Biochemist: The target is the B12-binding N-terminal domain of human methionine synthase, and the site is a largely helical surface with adjoining loops. The binder is an antibody Fv, numbered sequentially along each chain.

Target: QTDEWRNGPVEERLEYALVKGIEKHIIEDTEEARLNQKKYPRPLNIIEGPLMNGMKIVGDLFGAGKMFLPQVIKSARVMKKAVGHLIPFMEKEREETR

Starting Fv: VH: EVQLVESGGGLVKPGGSLRLSCAASGFTFGQYTMHWVRQTPEKRLEWVATINQDGSEKYFPDSVKGRFTISRDNAKNSLYLQMNSLRAEDTAVYYCARARFGLFSPYDGIMDVWGQGTTVTVSS VL: DIVMTQTPLSLSVTPGQPASISCKSSQRLVNSEGIDQLNWYLQKPGQSPQLLIYYAVVRASGVPDRFSGSGSGTDFTLKISRVEAEDVGVYYCMQGLQLPFTFGGGTKVEIK

Co-folded model of the target and the binder:
């Protein structure tokens, strides 16, 4: 029930979930990162930081033939879900800085 | 500015004891598995200890098992290595290192941040 | 213990030319998920080691793309496509498959 990776920092939990294709906690963890405004003052910082880092790991493994397309598709779904959670906050930011 | 700073190295006679410290800053220390790795005068790297996030799991190679103890104080962001019954072959630069968690096993030995090292010399 | 053997022991490279470092393990490093538990570290002169590559092929954050890792099983290679002056130092492979974690003996890379 409690996995050791859940005890790690949010950035590594996001990367783990992206690599393993785990959707269960991705919204919760993305929101945790968003609420740390000292580290991630803008929602885009989370996308360009830990989320992209996770997808870079997927890309390296896939490009080297160490990860296969079914797993890559699961990873992409997790990424889409994380980004989808951030979109409303990015739209609010655009309106407030217009 | 993730930083690890080792201290406590020095000269000690065979059979003696020494306690190394590693001060962590710039990250949430209690969320990371930590390692000690030493570099001999011949520049060989040797893993010497691992401790998980809450200190409930500790691992050592046979060369130091029973002589070295690893501990942490998460409230002080500090990692420790207690070295007893020191031998000449323990002479090395000792690094603390932060683990990246294992994506495919609990302990992959992926060490993404290293300190500057502290020198231990064991000599008559 | 898994023995890690690096070749060559040292390598002198003209700037801008490629470099290749071999690491062989005494046992296969692939885990049950098909991932090779092989890491590469660089120790620049006067510095502590820094992570370059993990899982044989994944570049660590901030590592330039001129560095690449390859190989599987027991045979692994680190390549530098175009060596720069900042790449000098000692390169170590390391297996993370089983305890005790073990390192190769190192490969010194220098500019000639």
């Amino acid at each position: 029930q409690t996995d050791e990776w859940r005890n790690g920092p949010v950035e590594e939990r996001l990367e783990y979930a992206l690599v393993k294709g785990i959707e269960k906690h991705i919204i919760e963890d993305t929101e945790e990162a968003r609420l740390n405004q000292k580290k991630y003052p803008r929602p885009l910082n989370i996308i360009e930081g830990p989320l992209m880092n996770g997808m870079k790991i997927v890309g390296d493994l896939f490009g080297a033939g160490k990860m296969f397309l079914p797993q890559v598709i699961k990873s992409a779904r997790v990424m889409k879900k994380a980004v989808g959670h951030l979109i409303p906050f990015m739209e609010k930011e655009r309106e407030e800085t217009r | 500015e993730v930083q690890l700073v080792e201290s406590g190295g020095g000269l000690v006679k065979p059979g003696g004891s020494l306690r190394l410290s590693c001060a962590a800053s710039g990250f949430t220390f209690g969320q990371y598995t930590m390692h000690w790795v030493r570099q001999t005068p011949e520049k060989r790297l040797e893993w010497v200890a691992t401790i998980n996030q809450d200190g409930s799991e500790k691992y050592f190679p046979d060369s130091v098992k029973g002589r070295f103890t690893i501990s942490r104080d998460n409230a002080k962001n500090s990692l420790y290595l207690q070295m007893n019954s020191l031998r000449a072959e323990d002479t090395a630069v000792y690094y603390c290192a932060r683990a990246r968690f294992g994506l495919f096993s609990p302990y992959d030995g992926i060490m993404d941040v290293w300190g500057q090292g502290t020198t231990v010399t064991v000599s008559s | 213990d898994i023995v890690m053997t690096q070749t060559p022991l040292s390598l002198s490279v003209t700037p801008g030319q490629p470099a290749s470092i071999s690491c062989k393990s005494s046992q296969r490093l692939v885990n049950s998920e098909g991932i090779d538990q092989l890491n590469w570290y660089l120790q620049k002169p006067g510095q502590s080691p820094q992570l370059l590559i993990y899982y044989a092929v994944v570049r660590a954050s901030g590592v330039p793309d001129r560095f690449s890792g390859s190989g599987s099983g027991t045979d692994f290679t680190l390549k530098i496509s175009r060596v720069e002056a900042e790449d000098v130092g000692v390169y170590y492979c390391m297996q993370g498959l089983q305890l005790p974690f073990t390192f190769g003996g190192g490969t010194k890379v220098e500019i000639k």

How do they meet?

Structural biologist: Every structure and binding effect here is inferred by computation, not measured. The VH CDR-H3 loop lies against target E12, E15, Y16, V19 and K20, with CDR-H1 on target G8 and P9. The VL CDR-L2 loop covers the target helix from K56 to A64, while CDR-L1 forms salt bridges with target K20 and K66.

Biochemist: Each design builds on the best so far, the incumbent. What does VH Q31N/F101V with VL I35E do?

Structural biologist: It is predicted to impair binding severely. VH V101 reaches target W5 but gives up phenylalanine's packing against E12 and Y16, and VH N31 loses target P9. VL position 35 stays peripheral. Shorter side chains may underfill the site, though no single mutation can be blamed.

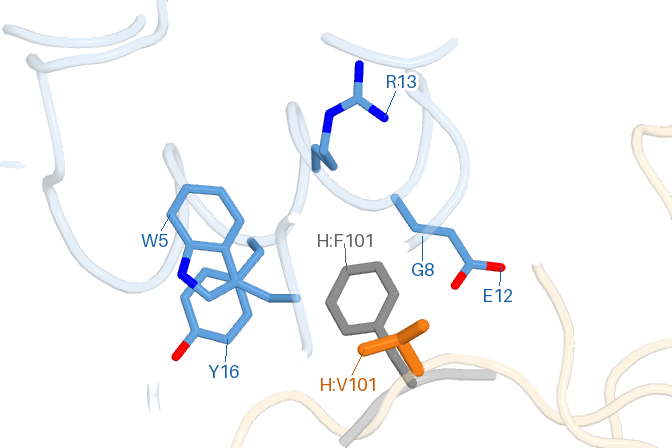
VH F101V near target W5, E12 and Y16, with the old side chain gray, the new one orange and target residues blue. The close-ups each come from a single predicted structure, whose polar contacts are dashed; the text goes by what most predictions agree on, which may be fewer bonds.

Biochemist: What about VL E33Q?

Structural biologist: Predicted affinity is lower. The salt bridge to target K20 becomes a hydrogen bond, and CDR-H3 loses some packing on target Y16 and V19. The two side chains have similar shapes, so the negative charge probably matters.

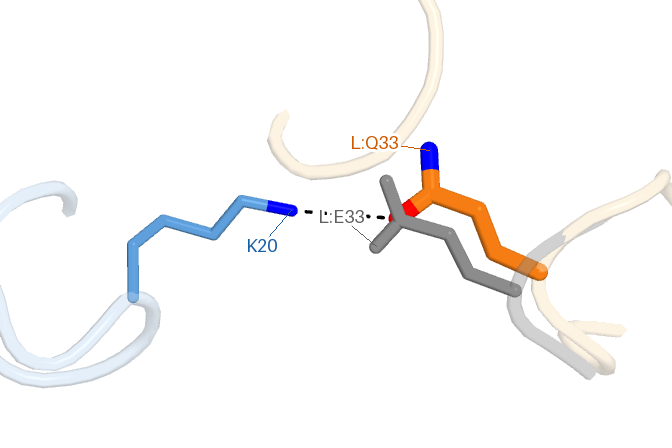
VL E33Q beside target K20.

Biochemist: And VH Q53R?

Structural biologist: The modelled interaction gets stronger, making this the incumbent. Glutamine only grazes target N7, whereas arginine rests against it and forms a salt bridge with target E4. Its length and positive charge seem to suit this acidic edge.

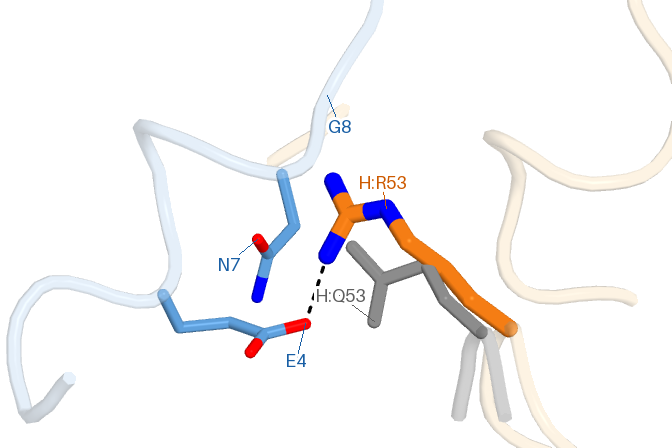
VH Q53R near target E4, N7 and G8.

Biochemist: Suppose VH R53Q comes with VL A60F?

Structural biologist: Predicted binding is about unchanged, and the incumbent keeps R53. The contacts with target E4 and N7 disappear, and neither residue at VL position 60 holds onto the target. The contacts don't explain why losing the bridge costs so little here.

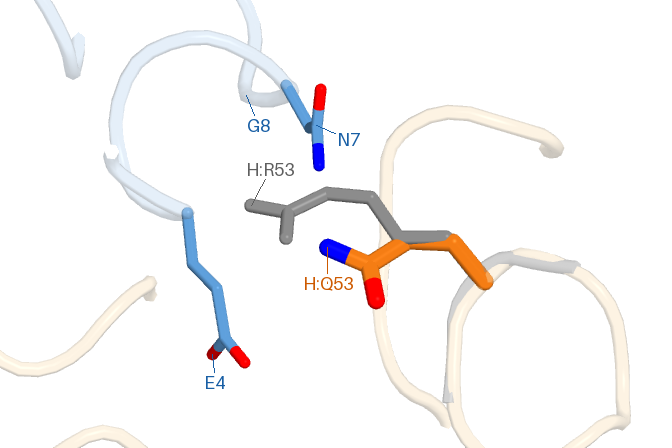
VH R53Q near target E4, N7 and G8.

Biochemist: How does VH Q31W/Y32M/R100L fare?

Structural biologist: It is far inferior by the score. The original residues cover target G8 and P9 and pair with E15. The mutant cannot be placed reliably, so its contacts are unknown, but leucine cannot replace arginine in a salt bridge.

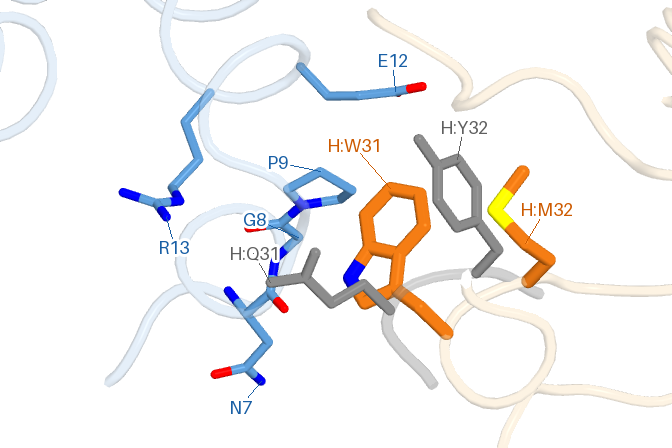
VH Q31W/Y32M near target G8, P9 and E12.

Biochemist: What happens with VH G102V and VL D36T?

Structural biologist: A large predicted loss. VH position 102 only brushes target Y16 either way, but VL T36 loses aspartate's salt bridge to target K66. The backbone hydrogen bond from VL R59 to target D60 also goes. The missing charge is a plausible cause, although valine could also strain the loop.

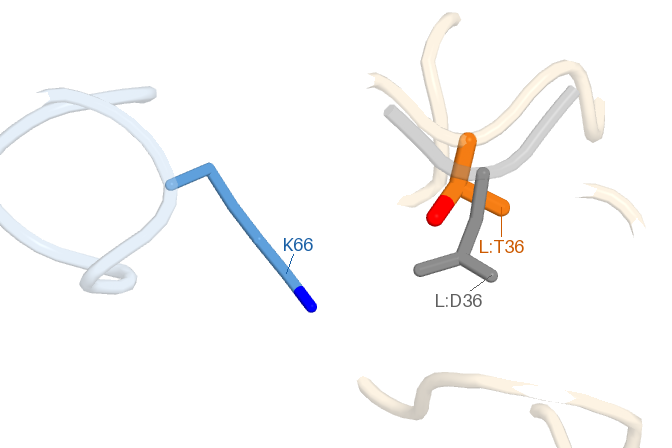
VL D36T beside target K66.

Biochemist: And VH E57K with VL V58T?

Structural biologist: The modelled interaction gets much weaker. VH position 57 makes no lasting contact before or after. VL V58 nestles against target I57, D60 and L61, while threonine keeps only I57, and neighbouring VL R59 loses its bond to D60.

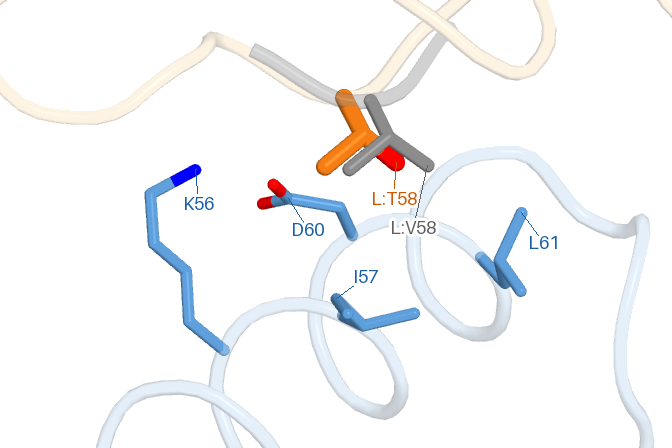
VL V58T near target I57, D60 and L61.

Biochemist: What if VL V58T accompanies VH R53Q/F101P?

Structural biologist: Predicted affinity is far lower, and no dependable bound arrangement emerges. Besides changing the valine, this removes the arginine that pairs with target E4 and the ring lying against E4, W5 and Y16. Proline also lacks an amide hydrogen, which might disrupt the backbone bond to target E12.

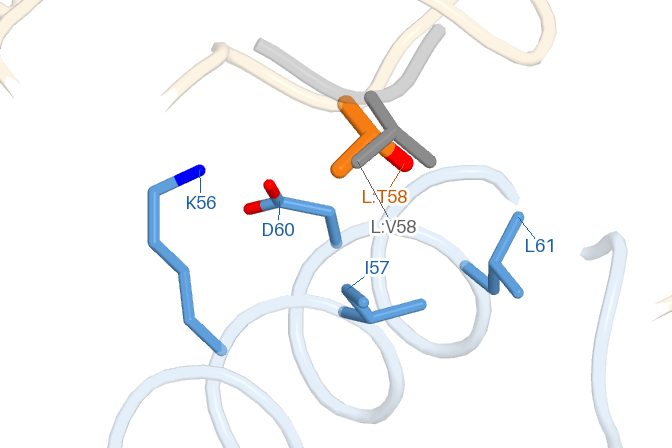
VL V58T with target K56, I57, D60 and L61.

Biochemist: And VL V58T alone?

Structural biologist: That is enough for a large predicted loss. Packing on target D60 and L61 again disappears, along with the VL R59 bond to D60. Threonine is close to valine in size, so its hydroxyl is probably a poor substitute for a methyl on this hydrophobic patch.

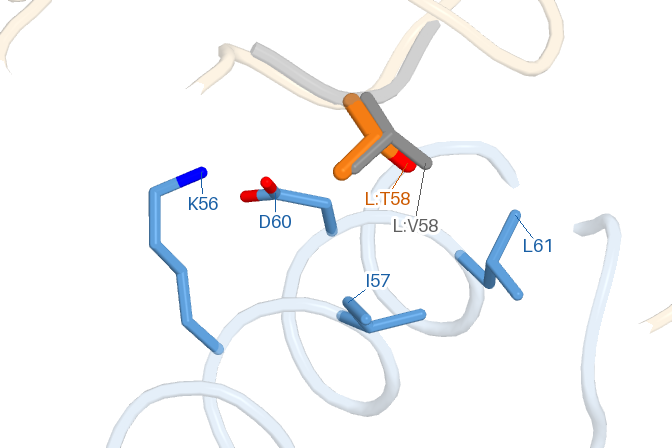
VL V58T facing target I57, D60 and L61.

Biochemist: How about VH R53Q with VL G34Y?

Structural biologist: This design is inferior by the score. The bridge to target E4 goes, leaving VH E57 near that like charge, and VH F104 leaves target L61. VL Y34, like glycine, only skims target K66, apparently offering no compensation.

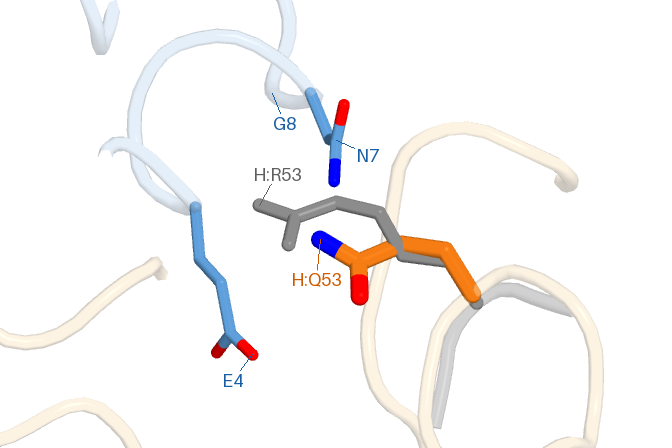
VH R53Q beside target E4, N7 and G8.

Biochemist: What does VH F104W do?

Structural biologist: Predicted affinity holds roughly level, so phenylalanine stays. Tryptophan keeps target K20 but loses L61, and the VL E33 bridge to K20 breaks. The larger ring brings no advantage, and the contacts leave unclear why those losses are tolerated.

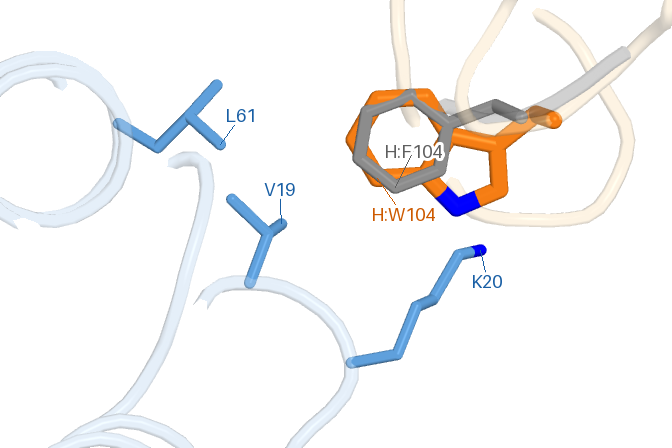
VH F104W near target V19, K20 and L61.

Biochemist: And VH E57K/F101M/D108G?

Structural biologist: A slight predicted gain, and all three mutations carry forward. VH M101 trades packing on target E4 for E12, keeping W5, Y16 and the backbone bond to E12. Its flexible chain may fit this surface better. VH positions 57 and 108 make no stable contact before or after, but removing their acids could help near an acidic patch, so the credit cannot be assigned.

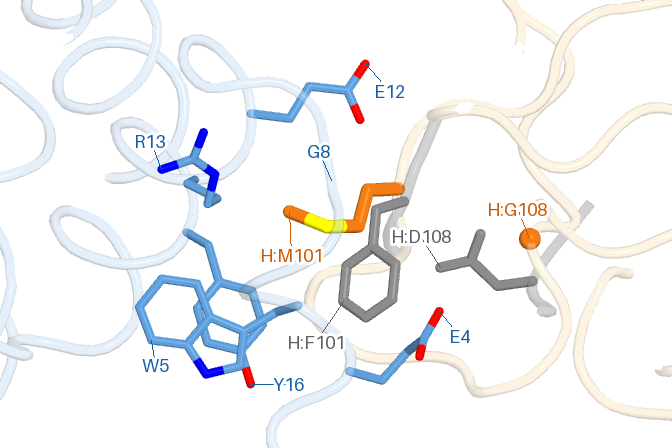
VH F101M/D108G with target W5, E12 and Y16.

Biochemist: What comes of VH M101L with VL Q98E?

Structural biologist: The modelled interaction gets slightly weaker. Leucine keeps methionine's contacts, and VL position 98 remains unengaged. VH L103 slips off target I57, but the mutated residues' own contacts offer no explanation.

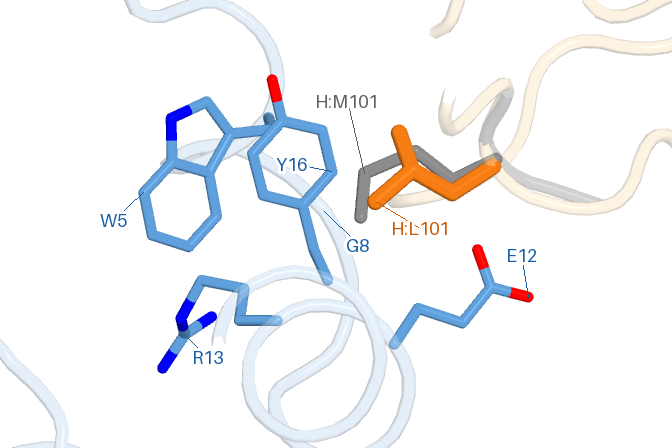
VH M101L near target W5, E12 and Y16.

Biochemist: And VH M101L with VL V58I?

Structural biologist: The pair is predicted to impair binding. Leucine again preserves the contacts, but VL I58 loses target D60. Backbone bonds from VL R59 to target K56 and D60, and from VL G71 to target K66, also vanish. Isoleucine's extra carbon may push VL away.

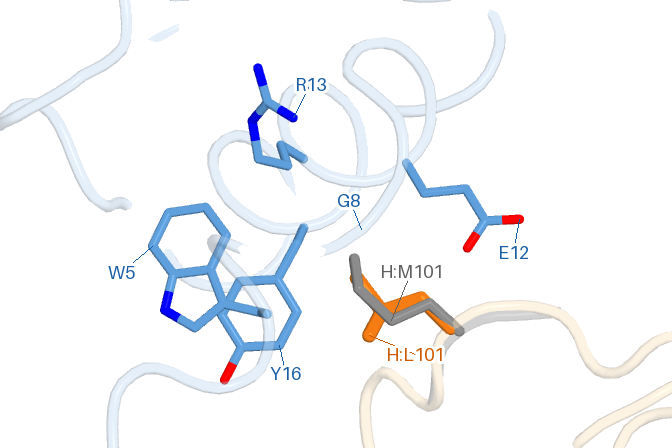
VH M101L among target W5, E12, R13 and Y16.

Biochemist: How does VH L103V/F104Y compare?

Structural biologist: It is slightly superior by the score and becomes the incumbent. VH V103 keeps target Y16 and V19, loses I57, and packs against K20 in place of a backbone bond. VH Y104 retains target V19 but releases K20 and L61. Meanwhile VH G102 gains a backbone bond to target E12, suggesting that the loop settles differently.

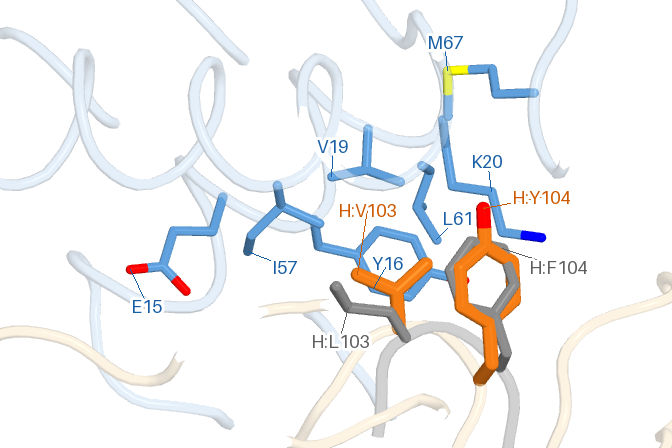
VH L103V/F104Y near target Y16, V19, K20, I57 and L61.

Biochemist: What about VH V103L on its own?

Structural biologist: Predicted affinity is lower. Leucine recovers target I57 and the bond to K20, yet VH G102 loses its bond to target E12. Valine is therefore favored alongside VH Y104, perhaps because a smaller side chain lets the backbone sit better.

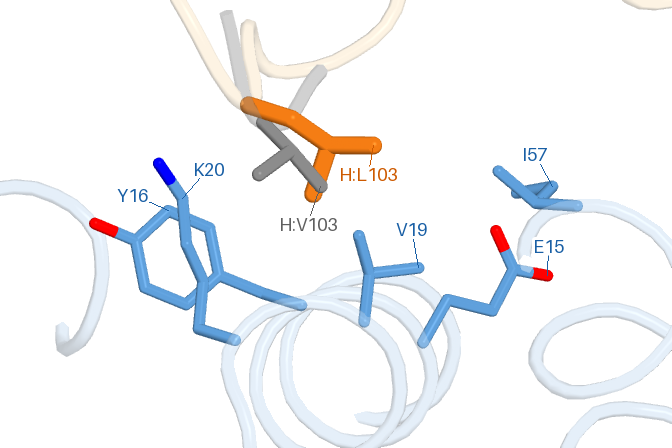
VH V103L near target Y16, V19, K20 and I57.

Biochemist: And VH Y104F with VL V58I?

Structural biologist: A predicted loss. VH F104 regains target L61, but VL I58 loses target D60, and the backbone bonds from VH G102 to E12 and VL R59 to D60 both go. Isoleucine is again suspect, though neither mutation is isolated.

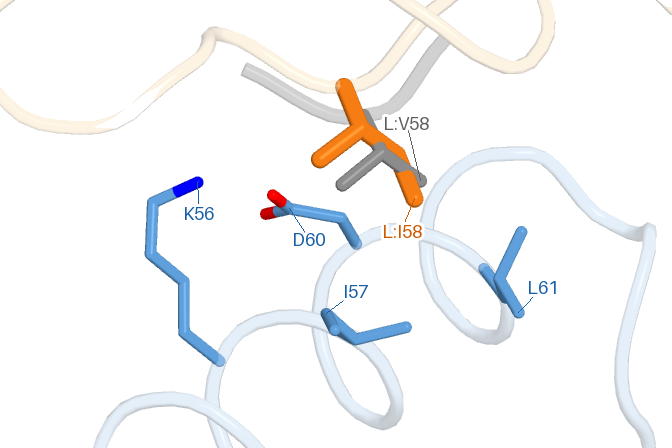
VL V58I near target I57, D60 and L61.

Biochemist: Which design is best overall?

Structural biologist: The one carrying VH Q53R/E57K/F101M/L103V/F104Y/D108G, with VL unchanged. Its predicted binding is far stronger than the starting design's, and its interface is modelled with confidence.

Final Fv: VH: EVQLVESGGGLVKPGGSLRLSCAASGFTFGQYTMHWVRQTPEKRLEWVATINRDGSKKYFPDSVKGRFTISRDNAKNSLYLQMNSLRAEDTAVYYCARARMGVYSPYGGIMDVWGQGTTVTVSS VL: DIVMTQTPLSLSVTPGQPASISCKSSQRLVNSEGIDQLNWYLQKPGQSPQLLIYYAVVRASGVPDRFSGSGSGTDFTLKISRVEAEDVGVYYCMQGLQLPFTFGGGTKVEIK

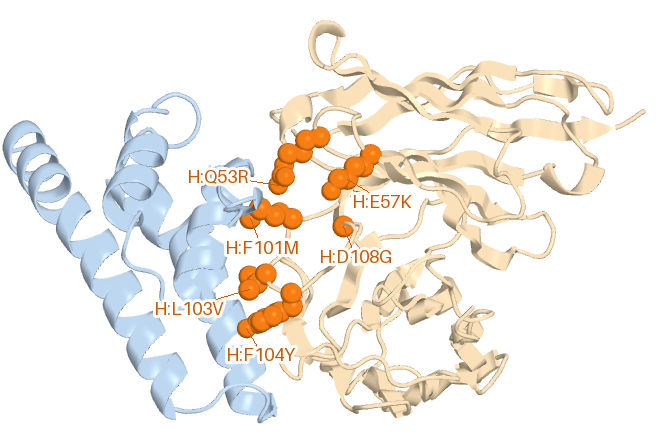
The whole final complex, with the target pale blue, the binder pale orange and side chains that differ from the start as orange spheres.

Biochemist: So what does this target want from a binder?

Structural biologist: The predictions favor closely fitted hydrophobic side chains bordered by complementary charges. In the middle, that means methionine at VH 101 against target W5, E12 and Y16, though its own contribution is uncertain, and valine at VH 103 against target Y16, V19 and K20. VH 104 tolerates several aromatic rings, while VL 58 strongly prefers valine to threonine against target I57, D60 and L61.

Around these, the predictions favor VH R53 opposite target E4 and VL E33 opposite target K20. Combined mutations also suggest keeping VH R100 for target E15 and VL D36 for target K66.

They argue against neutralizing those charges or making VL 58 polar and, less certainly, against enlarging VL 58 or putting valine or proline at VH 101. They tend to favor side chains that leave intact the backbone bonds from CDR-H3 to target E12 and from VL R59 to target D60.